Refining a minibinder against ribosome-binding factor A

The binder covered a patch of ribosome-binding factor A, from a Clostridiales bacterium, made up of β-strands, their adjoining loops and a helix on either side. This surface mixed exposed backbone and small polar side chains with methionines, a phenylalanine and charged residues. All structures and outcomes here were computed, and none was confirmed by experiment.

Target sequence: MSFRIDRLNSEMRKVIADVIDNKIKDPRVTQMVSVTNVEVAKDLKTAKVYLSIFGDEDKCKATFEAIRNAAGFIRKELSVAFSEIRSVPSLEFKLDTSMQYSSKIESILEDIKNGGGNNGN

Starting binder, 70 residues: SEEEQLRQALKQIEYKITQDQLSEKSVKILAKYYKKYSEEIEEYFKERLKSPEDKEKFEKFLEKVKKELQ

Modelled complex:
Amino acid sequence: MSFRIDRLNSEMRKVIADVIDNKIKDPRVTQMVSVTNVEVAKDLKTAKVYLSIFGDEDKCKATFEAIRNAAGFIRKELSVAFSEIRSVPSLEFKLDTSMQYSSKIESILEDIKNGGGNNGN
Amino acid sequence: SEEEQLRQALKQIEYKITQDQLSEKSVKILAKYYKKYSEEIEEYFKERLKSPEDKEKFEKFLEKVKKELQ
Repeated sequence: MSFRIDRLNSEMRKVIADVIDNKIKDPRVTQMVSVTNVEVAKDLKTAKVYLSIFGDEDKCKATFEAIRNAAGFIRKELSVAFSEIRSVPSLEFKLDTSMQYSSKIESILEDIKNGGGNNGN
Repeated sequence: SEEEQLRQALKQIEYKITQDQLSEKSVKILAKYYKKYSEEIEEYFKERLKSPEDKEKFEKFLEKVKKELQ
């Protein structure tokens, strides 16, 4: 049911963010990470996890790889948090660059709406 | 550029405020910019945060940022 999947997506997003910020102790996770979306497949076997990572590209790539390599640990923490689920989905991590693109688009749209003047300072 | 990086950081921190994902890394990142850009940072969040809860989260977060600078 789509309502149950949407709620699962939202709750997994919160738990994964907490695990990345507070429970992964790998020193290669150096950059600020946001979990922007979680898409659990309808069969509950897989989930796509979208990460936005702030900082220099090289450090972002290293942080992303460290998180990907920690997928087993993250899955374990999810099974603890979601004990009512018989098997938590396997995780596929994706980079999300939409915050960079969205910030640029918002600046452009703000100029259009205000006629090039008033931005609410 | 530093200003472009600041805009990206502010966008992500705004998301983290609304989604309860603020972290120690968030504090350290904003602290790097706050000494130089404090007025721009405060104006950005004053304009964009609408709910009383998000405003309170921002104020508590900003106190941590200021302590990081000490």

The binder met the target with its first two helices and the loop between them. The starting design was the first running best, and each variant was built on the running best and compared with it. Below, substitutions are always in the binder, and the residues they contact belong to the target.

The first variant was K25->S/E43->Q, both in helix 2. K25 lay against target T30, Q31 and M32, while E43 had no lasting contact. This pair was predicted to hurt binding greatly. S25 only grazed D21 and M32, Q43 stayed clear of the target, and the binder shifted, with its K16 forming a salt bridge to D21. Serine was probably too short to cover the target loop, although the two substitutions were not separated.

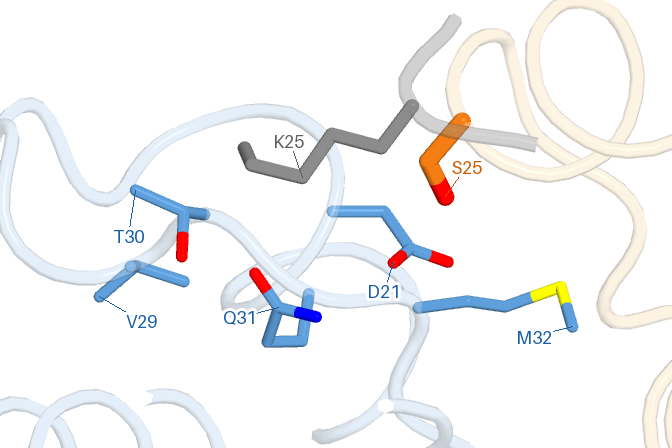
K25->S beside target D21 and V29 to M32, with the old side chain gray, the new one orange and target residues blue. Here and below, any dashes link polar atoms that lie close in one sampled model; the text follows the consensus of the predictions, so the two can differ.

K16->I changed a helix 1 lysine that rested on target M32 and S34 and hydrogen-bonded to the V33 backbone. Against the running best, it likely lost on binding by a wide margin. The variant could not be placed reliably on the target. A branched, nonpolar side chain may fit poorly beside exposed backbone that favors polar company.

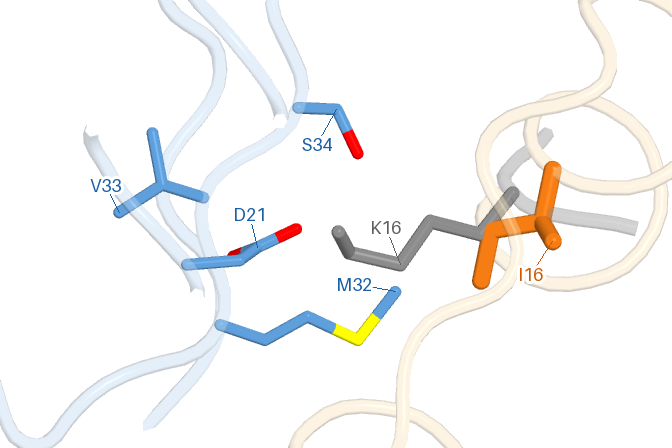
K16->I with target D21, M32, V33 and S34.

In Q12->Y/K25->Y, tyrosines replaced K25, on the target loop, and Q12, which touched M32, S34 and M99 and hydrogen-bonded to S34 and S52. Predicted recognition of the target was far poorer. No dependable binding geometry emerged. A bulky ring might have disrupted either the serine hydrogen bonds or the fit along the loop.

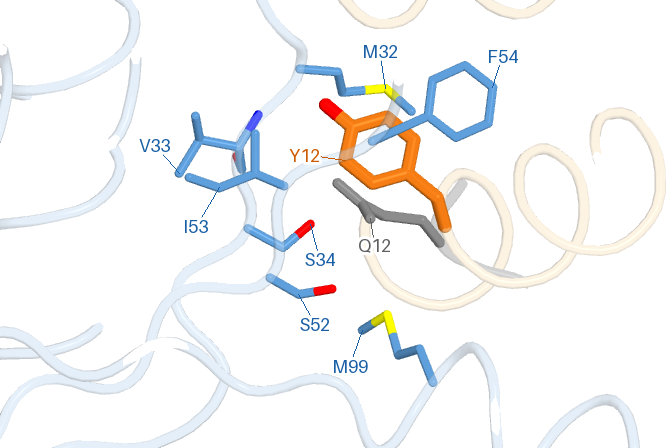
Q12->Y, laid onto the earlier design's pose, with target M32 to S34, S52 to F54 and M99.

Next came Q5->L/K16->R. Q5 only brushed target F54 and D56, while K16 bonded to the V33 backbone. Relative to the running best, modelled binding persisted about unchanged, and the pair was not kept. L5 settled on F54, and R16 retained the backbone bond while adding a salt bridge to D21 and a hydrogen bond to S34. However, binder Q12, Y15 and Q21 lost contact with S34, V35 and A17, respectively, which may have offset the gains.

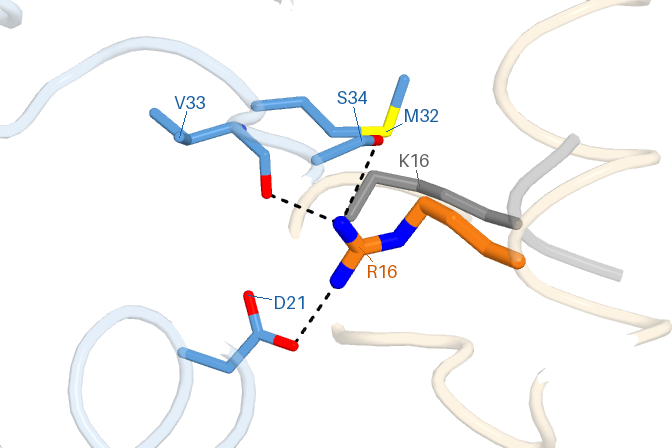
K16->R with target D21, M32, V33 and S34.

K11->D/R48->H replaced K11, which lay on target M99 and S103 and formed a salt bridge with E106, and R48, which skimmed E106. The substitutions were computed to hurt binding severely. The binder's position became uncertain. Removing positive charge near E106 and putting an acid there plausibly turned attraction into repulsion, though each substitution's share was unknown.

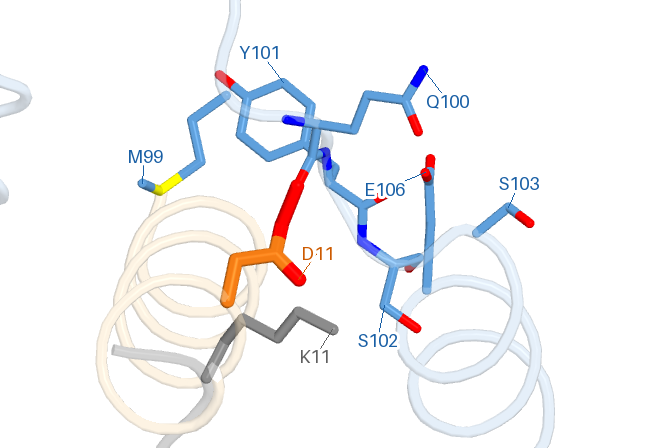
K11->D with target M99 to S103 and E106.

Y33->L altered a helix 2 tyrosine that made only slight contact with target F54. It likely lost to the running best on binding. L33 made no persistent contact, and binder K25 left Q31 while gaining a hydrogen bond to the V29 backbone. These small changes did not clearly explain the loss; the tyrosine may have helped support the binder's own helices.

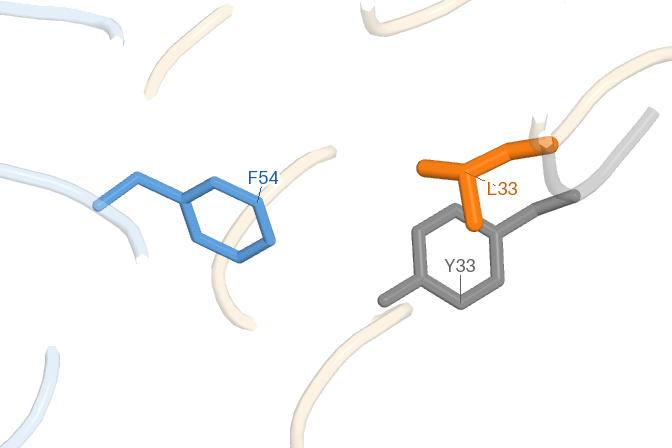
Y33->L with target F54.

K25->V/E47->L changed the lysine spanning target T30 to M32 and a glutamate that grazed G120. In this variant, predicted recognition was poorer. V25 reached only M32, L47 had no regular partner, and binder K16 paired with D21. As with serine, a shorter side chain at 25 covered less of the loop, a plausible cause that was again not isolated.

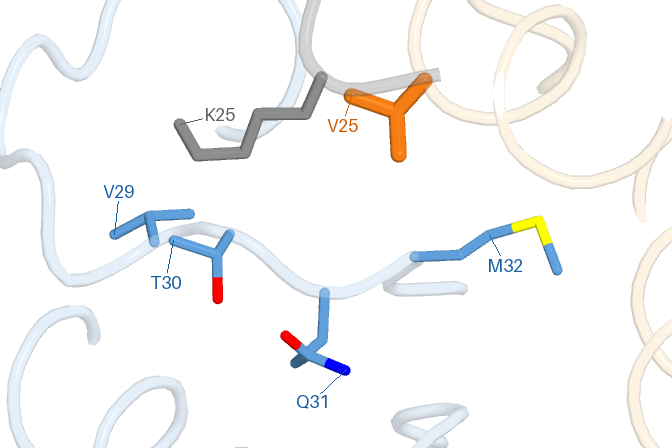
K25->V with target V29, T30, Q31 and M32.

S26->L enlarged a helix 2 residue that sat just within reach of target M32. Modelled binding deteriorated sharply relative to the running best. No trustworthy placement was found. The serine's light contact may have reflected a tight space with no room for leucine.

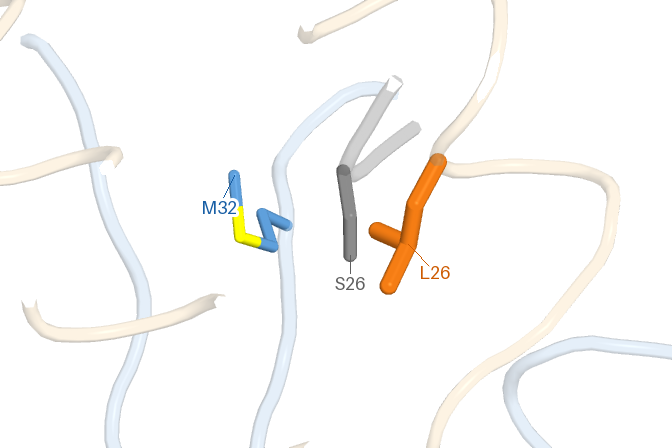
S26->L with target M32.

S23->F/E47->D changed the loop serine resting on target D21 and the glutamate near G120. This pair was predicted to hurt binding greatly. F23 lay against D18 and D21, and D47 stayed off the target. Binder K25 lost its packing against T30, Q31 and M32, despite bonding to the V29 backbone, while binder Q5 gained contact with F54 and K16 a salt bridge to D21. An aromatic ring is a poor partner for acids, and it may also have pried helix 2 from the target loop.

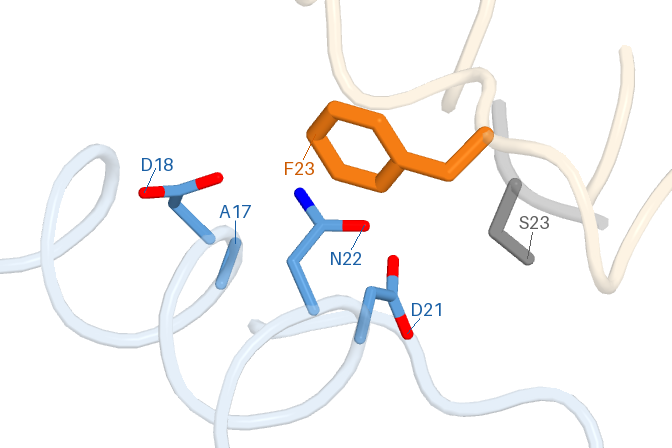
S23->F with target A17, D18, D21 and N22.

Q12->I/K25->D replaced the glutamine bonded to target S34 and S52 and the lysine along T30 to M32. Against the running best, it likely lost heavily on binding. The complex had no convincing arrangement. Isoleucine cannot make glutamine's side-chain hydrogen bonds, and aspartate lacks lysine's reach, so either could have been responsible.

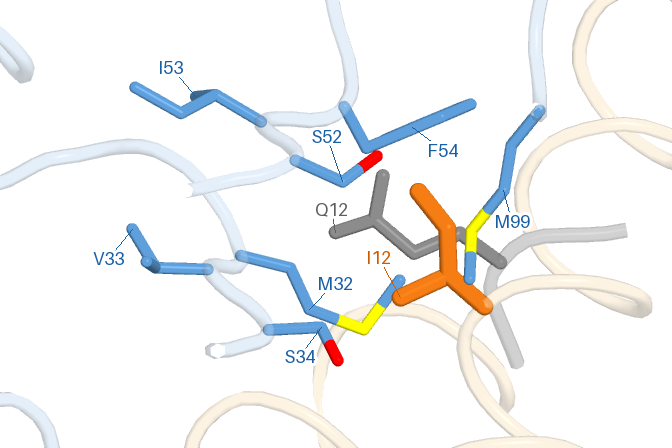
Q12->I with target M32 to S34, S52 to F54 and M99.

Q21->F changed a loop residue that touched target A17 and hydrogen-bonded to the V35 backbone. Computed recognition of the target was much poorer. The variant could not be docked with confidence. The glutamine amide probably anchored the loop to the target strand, which a phenyl ring could not do.

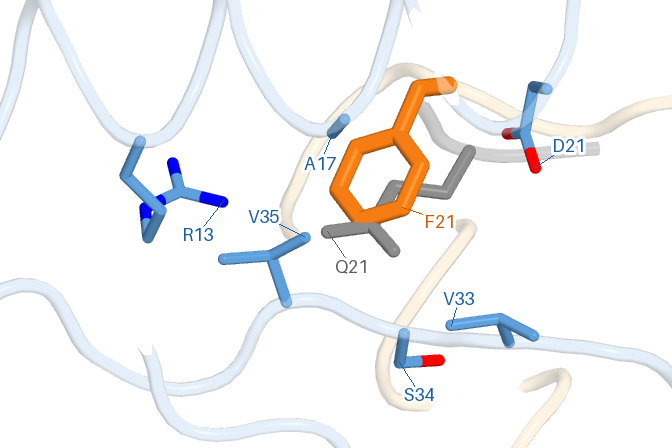
Q21->F with target R13, A17, D21 and V33 to V35.

S23->N/Y33->D replaced the serine on target D21 and the tyrosine near F54. Relative to the running best, predicted binding deteriorated greatly. N23 kept the D21 contact and added a hydrogen bond, but D33 did not engage the target, and binder K25 left M32 while bonding to the V29 backbone. Since Y33->L had been unfavorable alone, losing the tyrosine probably contributed, though N23 may have too.

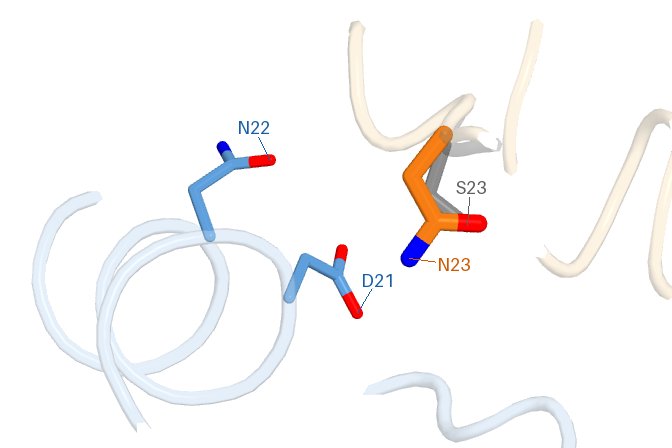
S23->N with target D21 and N22.

K16->S shortened the lysine that lay on target M32 and S34 and bonded to the V33 backbone. It was predicted to help binding, and the variant became the running best. S16 only brushed S34, but binder Q12 gained hydrogen bonds to the backbones of M32 and S52. The lysine's own bond was thus dispensable. With arginine tolerated and isoleucine not, this position seemed to prefer polar residues, and a small one may have let Q12 settle closer.

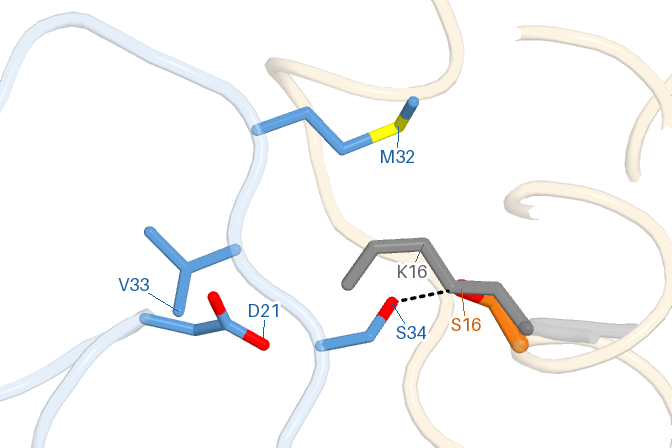
K16->S with target D21, M32, V33 and S34.

Q8->W/Q19->N was built on the design carrying S16. Q8 touched target F54 and Q100, and Q19 hydrogen-bonded to R13. The pair likely won on binding and was carried forward as the running best. W8 spread across F54, G55, M99 and Q100, while N19 kept the R13 bond. Binder E4 gained contact with S107, K11 with S103, and Y15 formed a hydrogen bond to R13. The broad indole ring plausibly suited the nonpolar surface of F54 and M99, but neither substitution was tested alone.

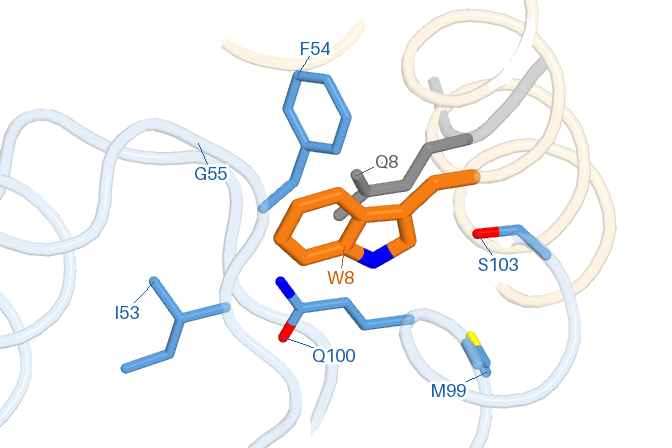
Q8->W with target I53 to G55, M99, Q100 and S103.

E4->K reversed the charge of a helix 1 residue lying against target K104 and S107. Predicted recognition stayed about intact, and the running best was retained. K4 did not hold onto the target, binder R7 gained a salt bridge with E110, and binder Q12 lost a hydrogen bond to S52. This edge of the interface seemed able to trade one contact for another.

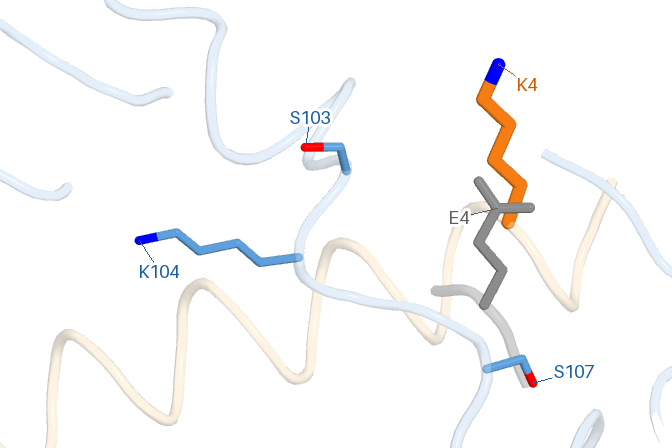
E4->K with target S103, K104 and S107.

Q12->F replaced the glutamine that now hydrogen-bonded to target S34, S52 and the backbones of M32 and S52. Modelled binding deteriorated relative to the running best, so Q12 stayed. F12 touched a wider area, covering M32 to S34, S52 to F54 and M99, and binder S16 bonded to S34 while Y15 lost packing against V35. The extra surface apparently did not repay the lost hydrogen bonds, in line with the earlier variants carrying tyrosine or isoleucine here.

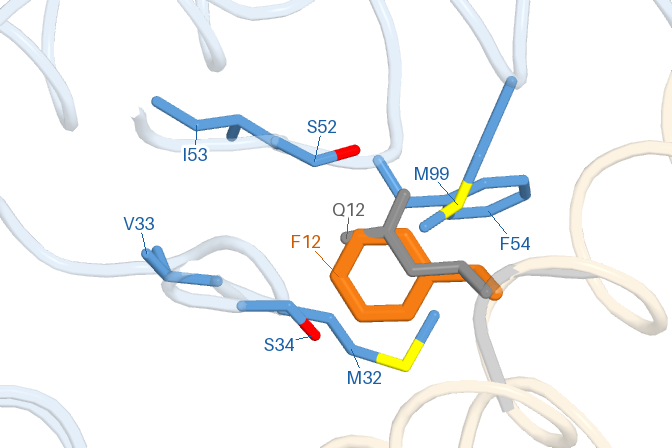
Q12->F with target M32 to S34, S52 to F54 and M99.

The overall best design carried Q8->W/K16->S/Q19->N. Its predicted binding was far better than that of the start, and its interface was modelled with confidence.

Final binder: SEEEQLRWALKQIEYSITNDQLSEKSVKILAKYYKKYSEEIEEYFKERLKSPEDKEKFEKFLEKVKKELQ

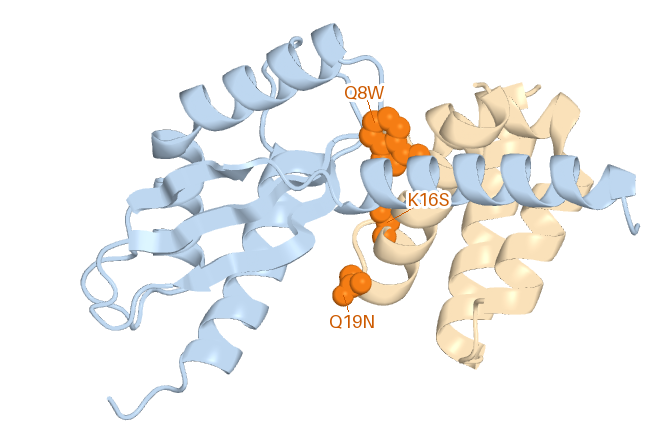
The whole final complex, with the target pale blue, the binder pale orange and the side chains that differ from the start as orange spheres.

For this target, the predictions favored polar anchors on the strands. Glutamine at binder position 12 bonded to S34, S52 and nearby backbone, while Q21 and Y15 bonded to the V35 backbone. Around them, binder A9, I13 and I29 supplied nonpolar contact with M32 or F54. The favored design also had tryptophan at 8 over F54 and M99, together with asparagine at 19 facing R13, and a small polar residue at 16. Lysines at 11, paired with E106, and at 25, along T30 to M32, appeared worth keeping, although both were changed only alongside other positions. Position 4 tolerated either charge.

The predictions argued against hydrophobic replacements at binder positions 12, 16 and 21, against leucine in place of S26, and against losing Y33. Less directly, they disfavored an acid at 11, a short side chain at 25 and a larger one at 23. Added contacts did not reliably improve predicted binding, particularly when they came at the cost of hydrogen bonds to the target's strands.